# Variants of a minibinder against a DUF305 domain protein

The target is a DUF305 domain-containing protein from Alphaproteobacteria.

Target sequence: MGLAAFVSVAGASSAIAAADGFDARMAEAMTRMHHAMMLPPSGDPDRDFAAMMIPHHQGAIDMAKVQLQYGKDPRLRRLAQGIIVEQAQEIAVMQQILDEAPATHPQGHPQ

Starting binder: MEEILDFLANSKNPVARRKARQIRRFYERHRGGGGHHHRRFEIKMRYLITKLTNRYLDDEAEKDKSTDLFWEMLN

Here is the predicted structure of the unmutated complex.
Amino acid sequence: MGLAAFVSVAGASSAIAAADGFDARMAEAMTRMHHAMMLPPSGDPDRDFAAMMIPHHQGAIDMAKVQLQYGKDPRLRRLAQGIIVEQAQEIAVMQQILDEAPATHPQGHPQ
Amino acid sequence: MEEILDFLANSKNPVARRKARQIRRFYERHRGGGGHHHRRFEIKMRYLITKLTNRYLDDEAEKDKSTDLFWEMLN
């Protein structure tokens, strides 16, 4: 690892570091999401749906945050902002449903 | 939060200014809560700000600055 190699990469290393940061953060978000979605079935589709979709939504939020941090296209940045806020609300709904006892599911019948 | 609410209250769009004042009143009523209420409050505030930005700002520079301030608020 020569000093010349470090100097020759200085300008390119800023662009490479940004790309590496984006790629690394996106890969981290995907890995966390996939691991958290690998849940054994409980036999209750409503609870299984929510338990799987919460980490799916969190992964989408994490990736959208990466886009806000590294992305430049204002249209994609605004889309990412929308993803963050909309899916956070959906996570809150699903979490509230999971926090309810299964035998007292007041919203079991469609409203 | 204060910074983005102040920015939106000075929007070129009069509907956006009115919506920003409504969001500000909601913020002032609820900002002292803790625990579970605080998380739900933050989610709601971020949602309202984003809806205002996407639906009522019509100037691209204002939209871009709103998103920059949103990102700063998350950090």
């Amino acid at each position: 690892m020569g000093l010349a190699a470090f100097v020759s990469v200085a300008g390119a290393s800023s662009a490479i570091a940004a790309a590496d940061g984006f790629d690394a953060r996106m890969a981290e978000a995907m890995t966390r999401m996939h691991h958290a979605m690998m849940l054994p079935p409980s036999g209750d589709p409503d609870r299984d749906f929510a338990a799987m979709m919460i980490p799916h939504h969190q992964g989408a939020i994490d990736m959208a945050k990466v886009q806000l941090q590294y992305g430049k296209d204002p249209r994609l940045r605004r889309l990412a902002q929308g993803i963050i806020v909309e899916q956070a609300q959906e996570i809150a709904v699903m979490q509230q449903i999971l926090d309810e006892a299964p035998a007292t599911h007041p919203q079991g019948h469609p409203q | 939060m204060e910074e983005i609410l102040d920015f939106l209250a000075n929007s070129k769009n009069p509907v956006a200014r009115r919506k920003a004042r409504q969001i500000r009143r909601f913020y002032e009523r609820h900002r002292g809560g803790g625990g579970h209420h605080h998380r739900r409050f933050e989610i709601k505030m971020r949602y309202l700000i984003t809806k205002l930005t996407n639906r009522y700002l019509d100037d691209e520079a204002e939209k871009d600055k709103s998103t920059d301030l949103f990102w700063e608020m998350l950090n």

All structures and binding effects here, however plausible, are computed rather than measured.

1. Phe70Thr + Trp71Val. On the binder's fourth helix, Phe70 lies against the target's Leu68, Gln81, Ile84 and Val85, while Trp71 covers its Lys65, Leu68 and Gln69. The pair is predicted to be severely damaging. No reliable bound arrangement emerges, probably because small branched side chains cannot fill the space the rings occupied.

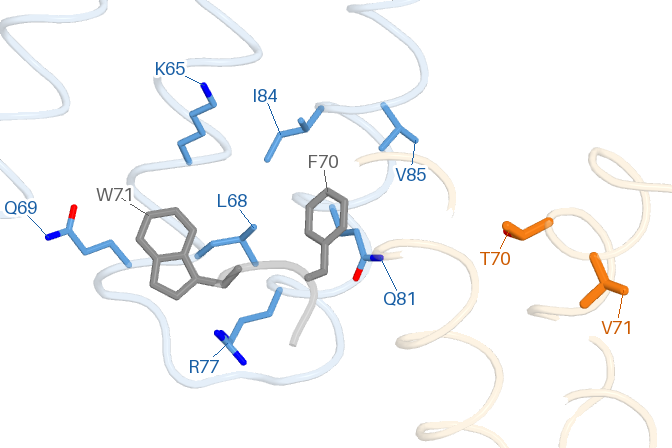
Phe70Thr + Trp71Val overlaid on the earlier pose near target Leu68, Ile84 and Val85, with old side chains gray, new ones orange and target residues blue. Here and below, any dashes link polar atoms that lie close in one sampled model; some don't hold up in repeat predictions, and the text doesn't count them.

2. Lys44Arg + Thr53Ala. Both sit on the binder's third helix, where Lys44 grazes the target's Gln89 and Thr53 makes no lasting contact. This is a better predicted binder and becomes the running best. Arg44 still only grazes Gln89, but binder Tyr47 now also reaches target Glu86. That contact may help, though neither swap can be credited alone.

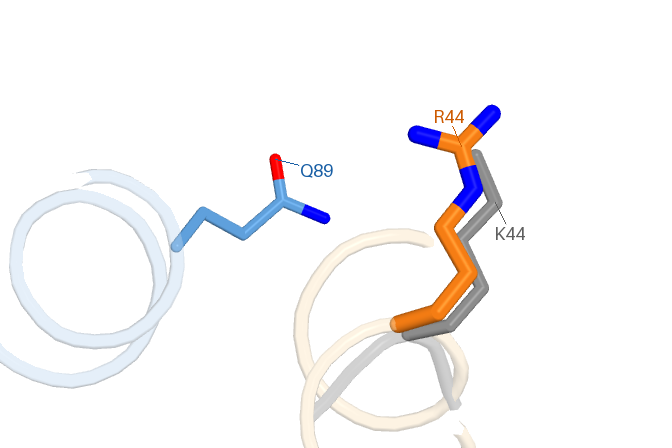
Lys44Arg beside target Gln89.

3. Tyr47Phe + Lys51His. On helix three, Tyr47 rests on the target's Val85, Glu86 and Gln89, and Lys51 forms a salt bridge with Glu86. The variant is computed to be strongly unfavorable, and the model cannot place it with confidence. Removing a hydroxyl and substituting a shorter, mostly neutral histidine plausibly leaves Glu86 without polar partners.

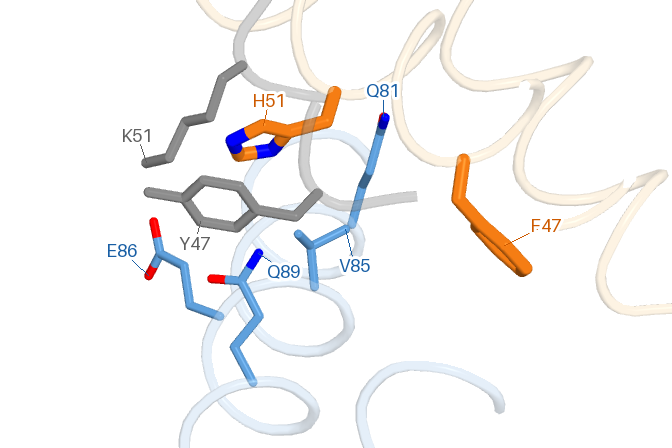
Tyr47Phe + Lys51His near target Val85, Glu86 and Gln89.

4. Arg46Phe + Phe70Tyr. Arg46, on helix three, just brushes target Val85, and Phe70 occupies the patch around Leu68 and Ile84. The result is a much poorer predicted binder. Both new rings keep the old contacts, and binder Arg40 even gains a hydrogen bond to the backbone of target Ala92, so contacts do not explain the drop. Burying tyrosine's hydroxyl against nonpolar residues is one possible cost.

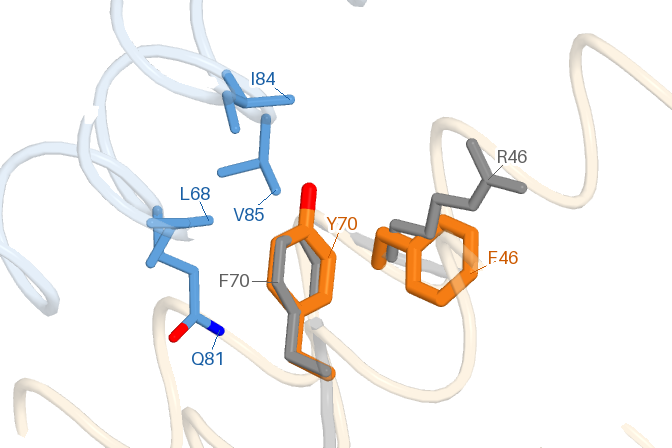
Arg46Phe + Phe70Tyr with target Leu68, Gln81, Ile84 and Val85.

5. Arg44Phe + Phe70Lys. Arg44 sits at the fringe by the target's Gln89, whereas Phe70 is set among Leu68, Gln81, Ile84 and Val85. These swaps are predicted to be highly damaging, leaving no dependable docking. Lys70 is the likelier culprit, since it would put a charge on a largely hydrophobic surface.

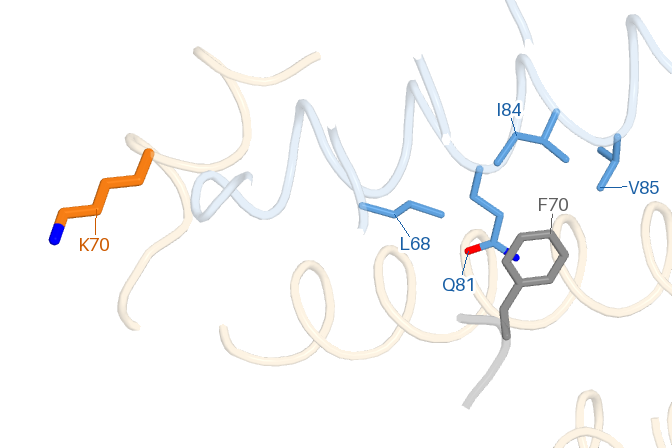
Phe70Lys overlaid on the earlier pose, near target Leu68, Gln81, Ile84 and Val85.

6. Arg44Glu + Lys51Arg + Glu60Asp. Arg44 skims target Gln89, Lys51 pairs with Glu86, and Glu60, on helix four, pairs with Arg78. The combination is computed to be unfavorable. Glu44 still skims Gln89, but Arg51 and Asp60 lose their salt bridges. Both keep the original charge, which suggests that side-chain length and shape matter too.

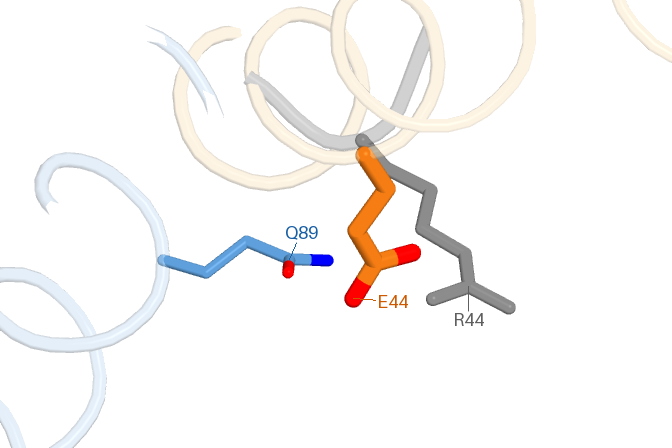
Arg44Glu beside target Gln89.

7. Glu60Lys + Asp68Tyr. These helix-four acids form salt bridges with the target's Arg78 and Arg77, respectively. Replacing them gives a far poorer predicted binder. Neither newcomer holds a steady contact. The adjacent arginines probably need negative partners, and the variant offers a positive side chain and a neutral one.

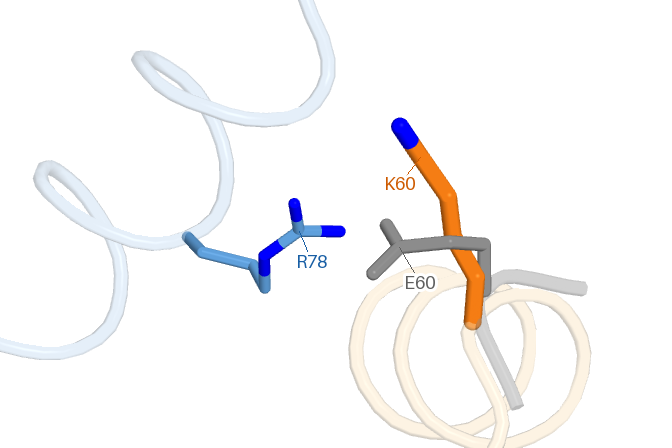
Glu60Lys near target Arg78.

8. Tyr47Phe + Trp71Leu. Tyr47 spans the target's Val85, Glu86 and Gln89, and Trp71 spans Lys65, Leu68 and Gln69. The prediction is sharply unfavorable. Phe47 retains only Val85, and Leu71 lets go of Lys65, although binder Leu74 picks it up. Hydrophobicity alone seems insufficient: the hydroxyl, the broad indole ring or both may be needed.

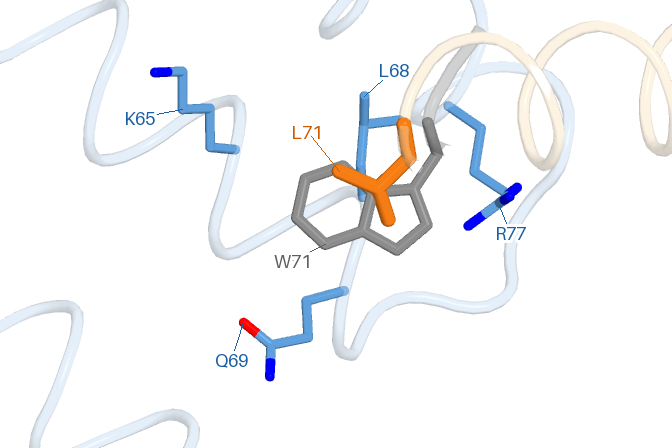
Trp71Leu with target Lys65, Leu68, Gln69 and Arg77.

9. Ile23Ala + Glu28Asp + Leu74Ile. Ile23 and Glu28, on the binder's second helix, have no lasting target contact, while Leu74, late in helix four, lightly touches the target's Lys65 and Ile84. The set is predicted to be advantageous and is carried forward as the running best. Ile74 settles more firmly against both residues. Its branching may fit better, though the helix-two swaps could also act through the binder's fold.

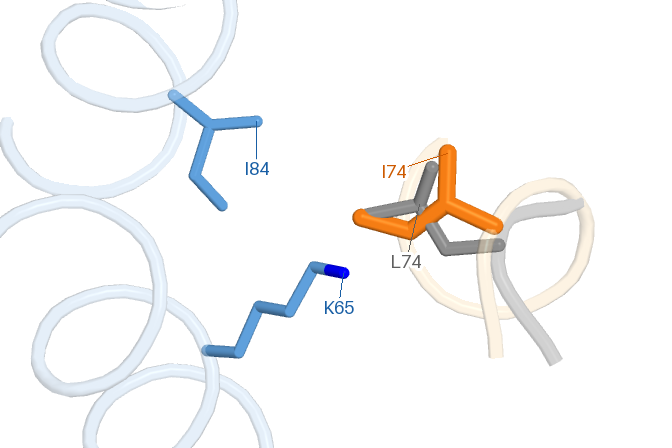
Leu74Ile with target Lys65 and Ile84.

10. Tyr47Gln + Thr50Tyr + Asp64Gln. Tyr47 covers the target's Val85, Glu86 and Gln89. Nearby Thr50 touches Val85 and hydrogen-bonds to Gln81, and Asp64, on helix four, pairs with Arg78. This is a poorer predicted binder. Gln47 hydrogen-bonds to Glu86 but leaves Val85, while binder Lys51 loses its bridge to Glu86. Tyr50 adds contact with target Gly82 but lacks the Gln81 hydrogen bond, and Gln64 trades Arg78 for Pro74. The new contacts apparently do not repay the lost ones.

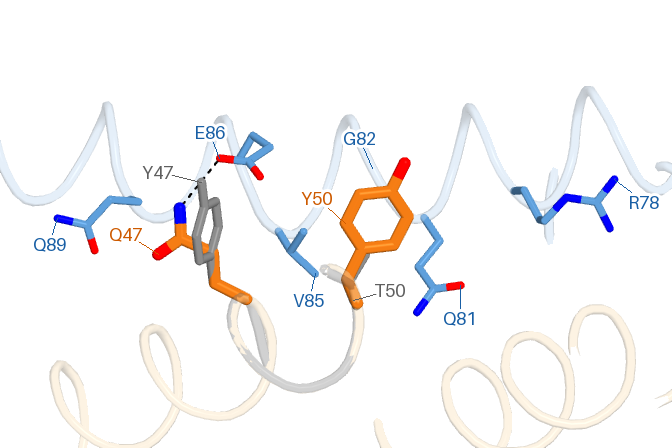
Tyr47Gln + Thr50Tyr with target Gln81, Gly82, Val85, Glu86 and Gln89.

11. Asp28Glu + Ile74Leu + Asn75Gln. Of these binder residues, only Ile74 steadily touches the target, at Lys65 and Ile84; Asn75 is the chain's last residue. The swaps are predicted to be tolerated, with essentially no change, and the running best stands. Leu74 keeps Ile84 but not Lys65. Since this reverses two swaps from variant 9, isoleucine may not have been the source of that gain.

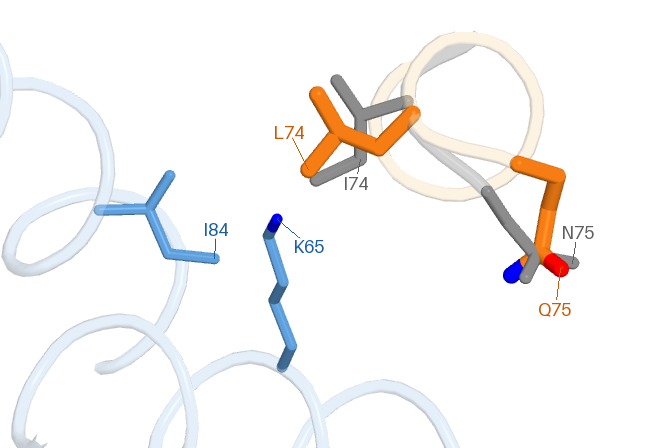
Ile74Leu + Asn75Gln, with target Lys65 and Ile84 drawn.

12. Asn54Glu + Asn75Gln. Neither Asn54, on helix three, nor the terminal Asn75 has a persistent target contact. The pair is computed to be favorable, making this the running best. Gln75 stays out of contact, and Glu54 lies close to the target's Glu86, where like charges should repel. The contacts do not account for the gain, although glutamate's greater helix propensity might contribute.

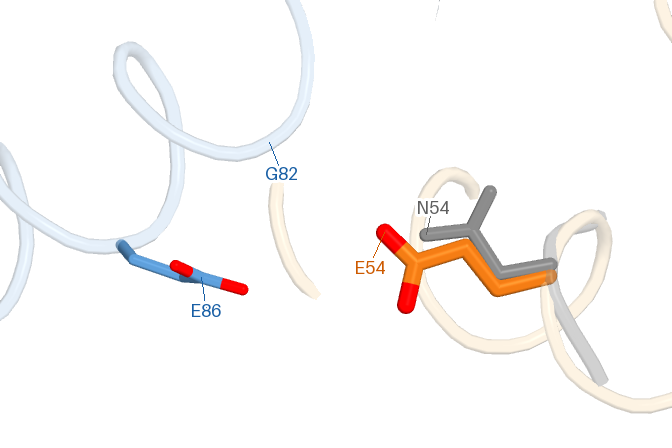
Asn54Glu near target Gly82 and Glu86.

13. Asp64Gln + Trp71Lys. Asp64 bridges to target Arg78, and Trp71 lies across Lys65, Leu68 and Gln69. The variant is predicted to be very damaging. Gln64 again meets target Pro74 instead of Arg78, and Lys71 keeps only Leu68 while bringing its charge near Arg77. Binder Ile74 slips off Ile84, and Glu54 is no longer close to Glu86. Lost packing and poorer charge matching probably add up.

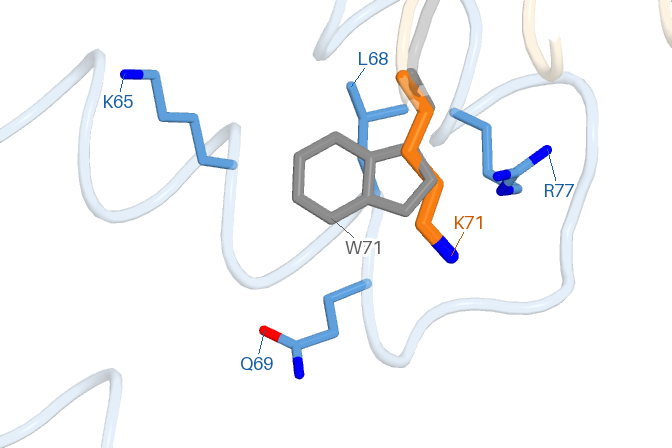
Trp71Lys with target Lys65, Leu68, Gln69 and Arg77.

14. Phe70Leu + Trp71Leu. The two binder rings share the target's Leu68 and together stretch from Lys65 to Val85. Leucines here make a much poorer predicted binder, with no trustworthy placement on the target. They are still hydrophobic, so the likely shortfall is size and flat aromatic surface.

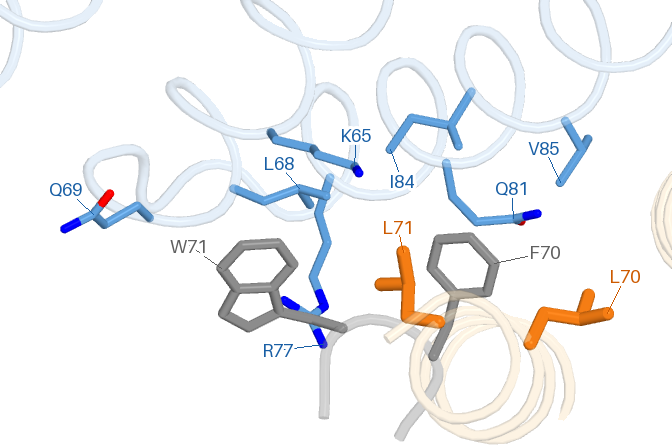
Phe70Leu + Trp71Leu with target Lys65, Leu68, Gln69, Ile84 and Val85.

15. His36Ile + Ser66Leu. His36, on helix three, and Ser66, on helix four, have no regular partner on the target. The computed effect is neutral, so the running best is unchanged. Ile36 remains out of contact and Leu66 only brushes target Gln81, presumably burying too little surface to matter.

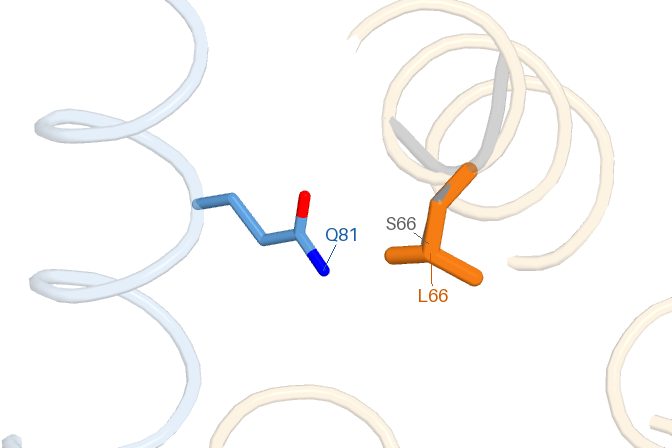
Ser66Leu near target Gln81.

16. Arg18Glu + Arg46Leu. Arg18, on helix two, does not engage the target, and Arg46 grazes its Val85. The pair is predicted to be tolerated, scarcely differing from the running best, and is not adopted. Glu18 finds no partner and Leu46 grazes Val85 as before. Arginine therefore seems dispensable at position 46, which points tentatively to Tyr70 as the problem in variant 4.

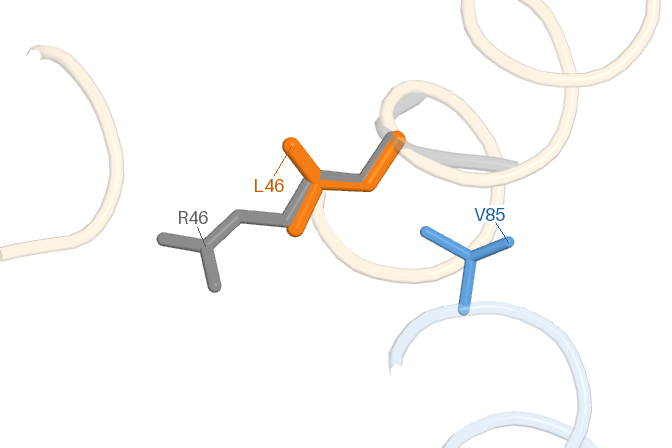
Arg46Leu beside target Val85.

The best design overall is variant 12, a far better predicted binder than the start, with a confidently modelled interface. It carries Ile23Ala + Glu28Asp + Lys44Arg + Thr53Ala + Asn54Glu + Leu74Ile + Asn75Gln.

Final binder: MEEILDFLANSKNPVARRKARQARRFYDRHRGGGGHHHRRFEIRMRYLITKLAERYLDDEAEKDKSTDLFWEMIQ

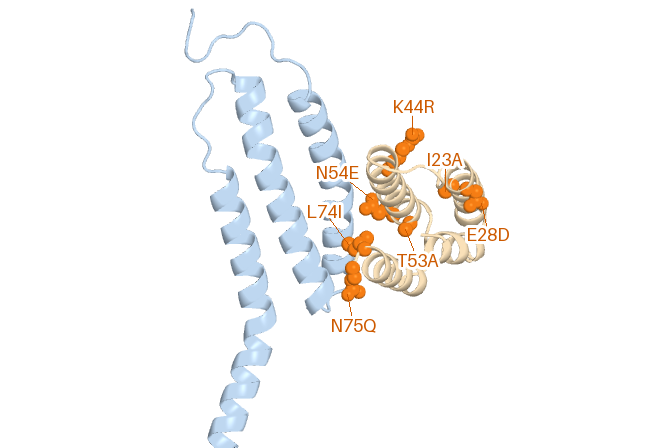
The final complex, with the target pale blue, the binder pale orange and side chains that differ from the start as orange spheres.

The predictions favor large aromatics at binder positions 70 and 71: phenylalanine on the target's Leu68, Ile84 and Val85, and tryptophan across Lys65, Leu68 and Gln69. Isoleucine or leucine suits position 74 beside them. On helix three, they favor keeping Ile43 against target Ala88 and Gln89, Tyr47 over Val85, Glu86 and Gln89, and Lys51 paired with Glu86. Binder Thr50 and Thr67 hydrogen-bond to target Gln81, although Thr67, like Ile43, was never varied. The target's Arg77 and Arg78 appear to want acids, supplied by binder Glu60, Asp64 and Asp68.

The predictions argue against shrinking or charging the aromatic pair, adding a hydroxyl at 70, removing the one at 47, or disturbing the salt bridges, even with swaps that conserve charge. Because swaps always came in groups, these preferences are inferences. The predicted gains all came from changing peripheral or non-contacting positions while leaving the central contacts intact.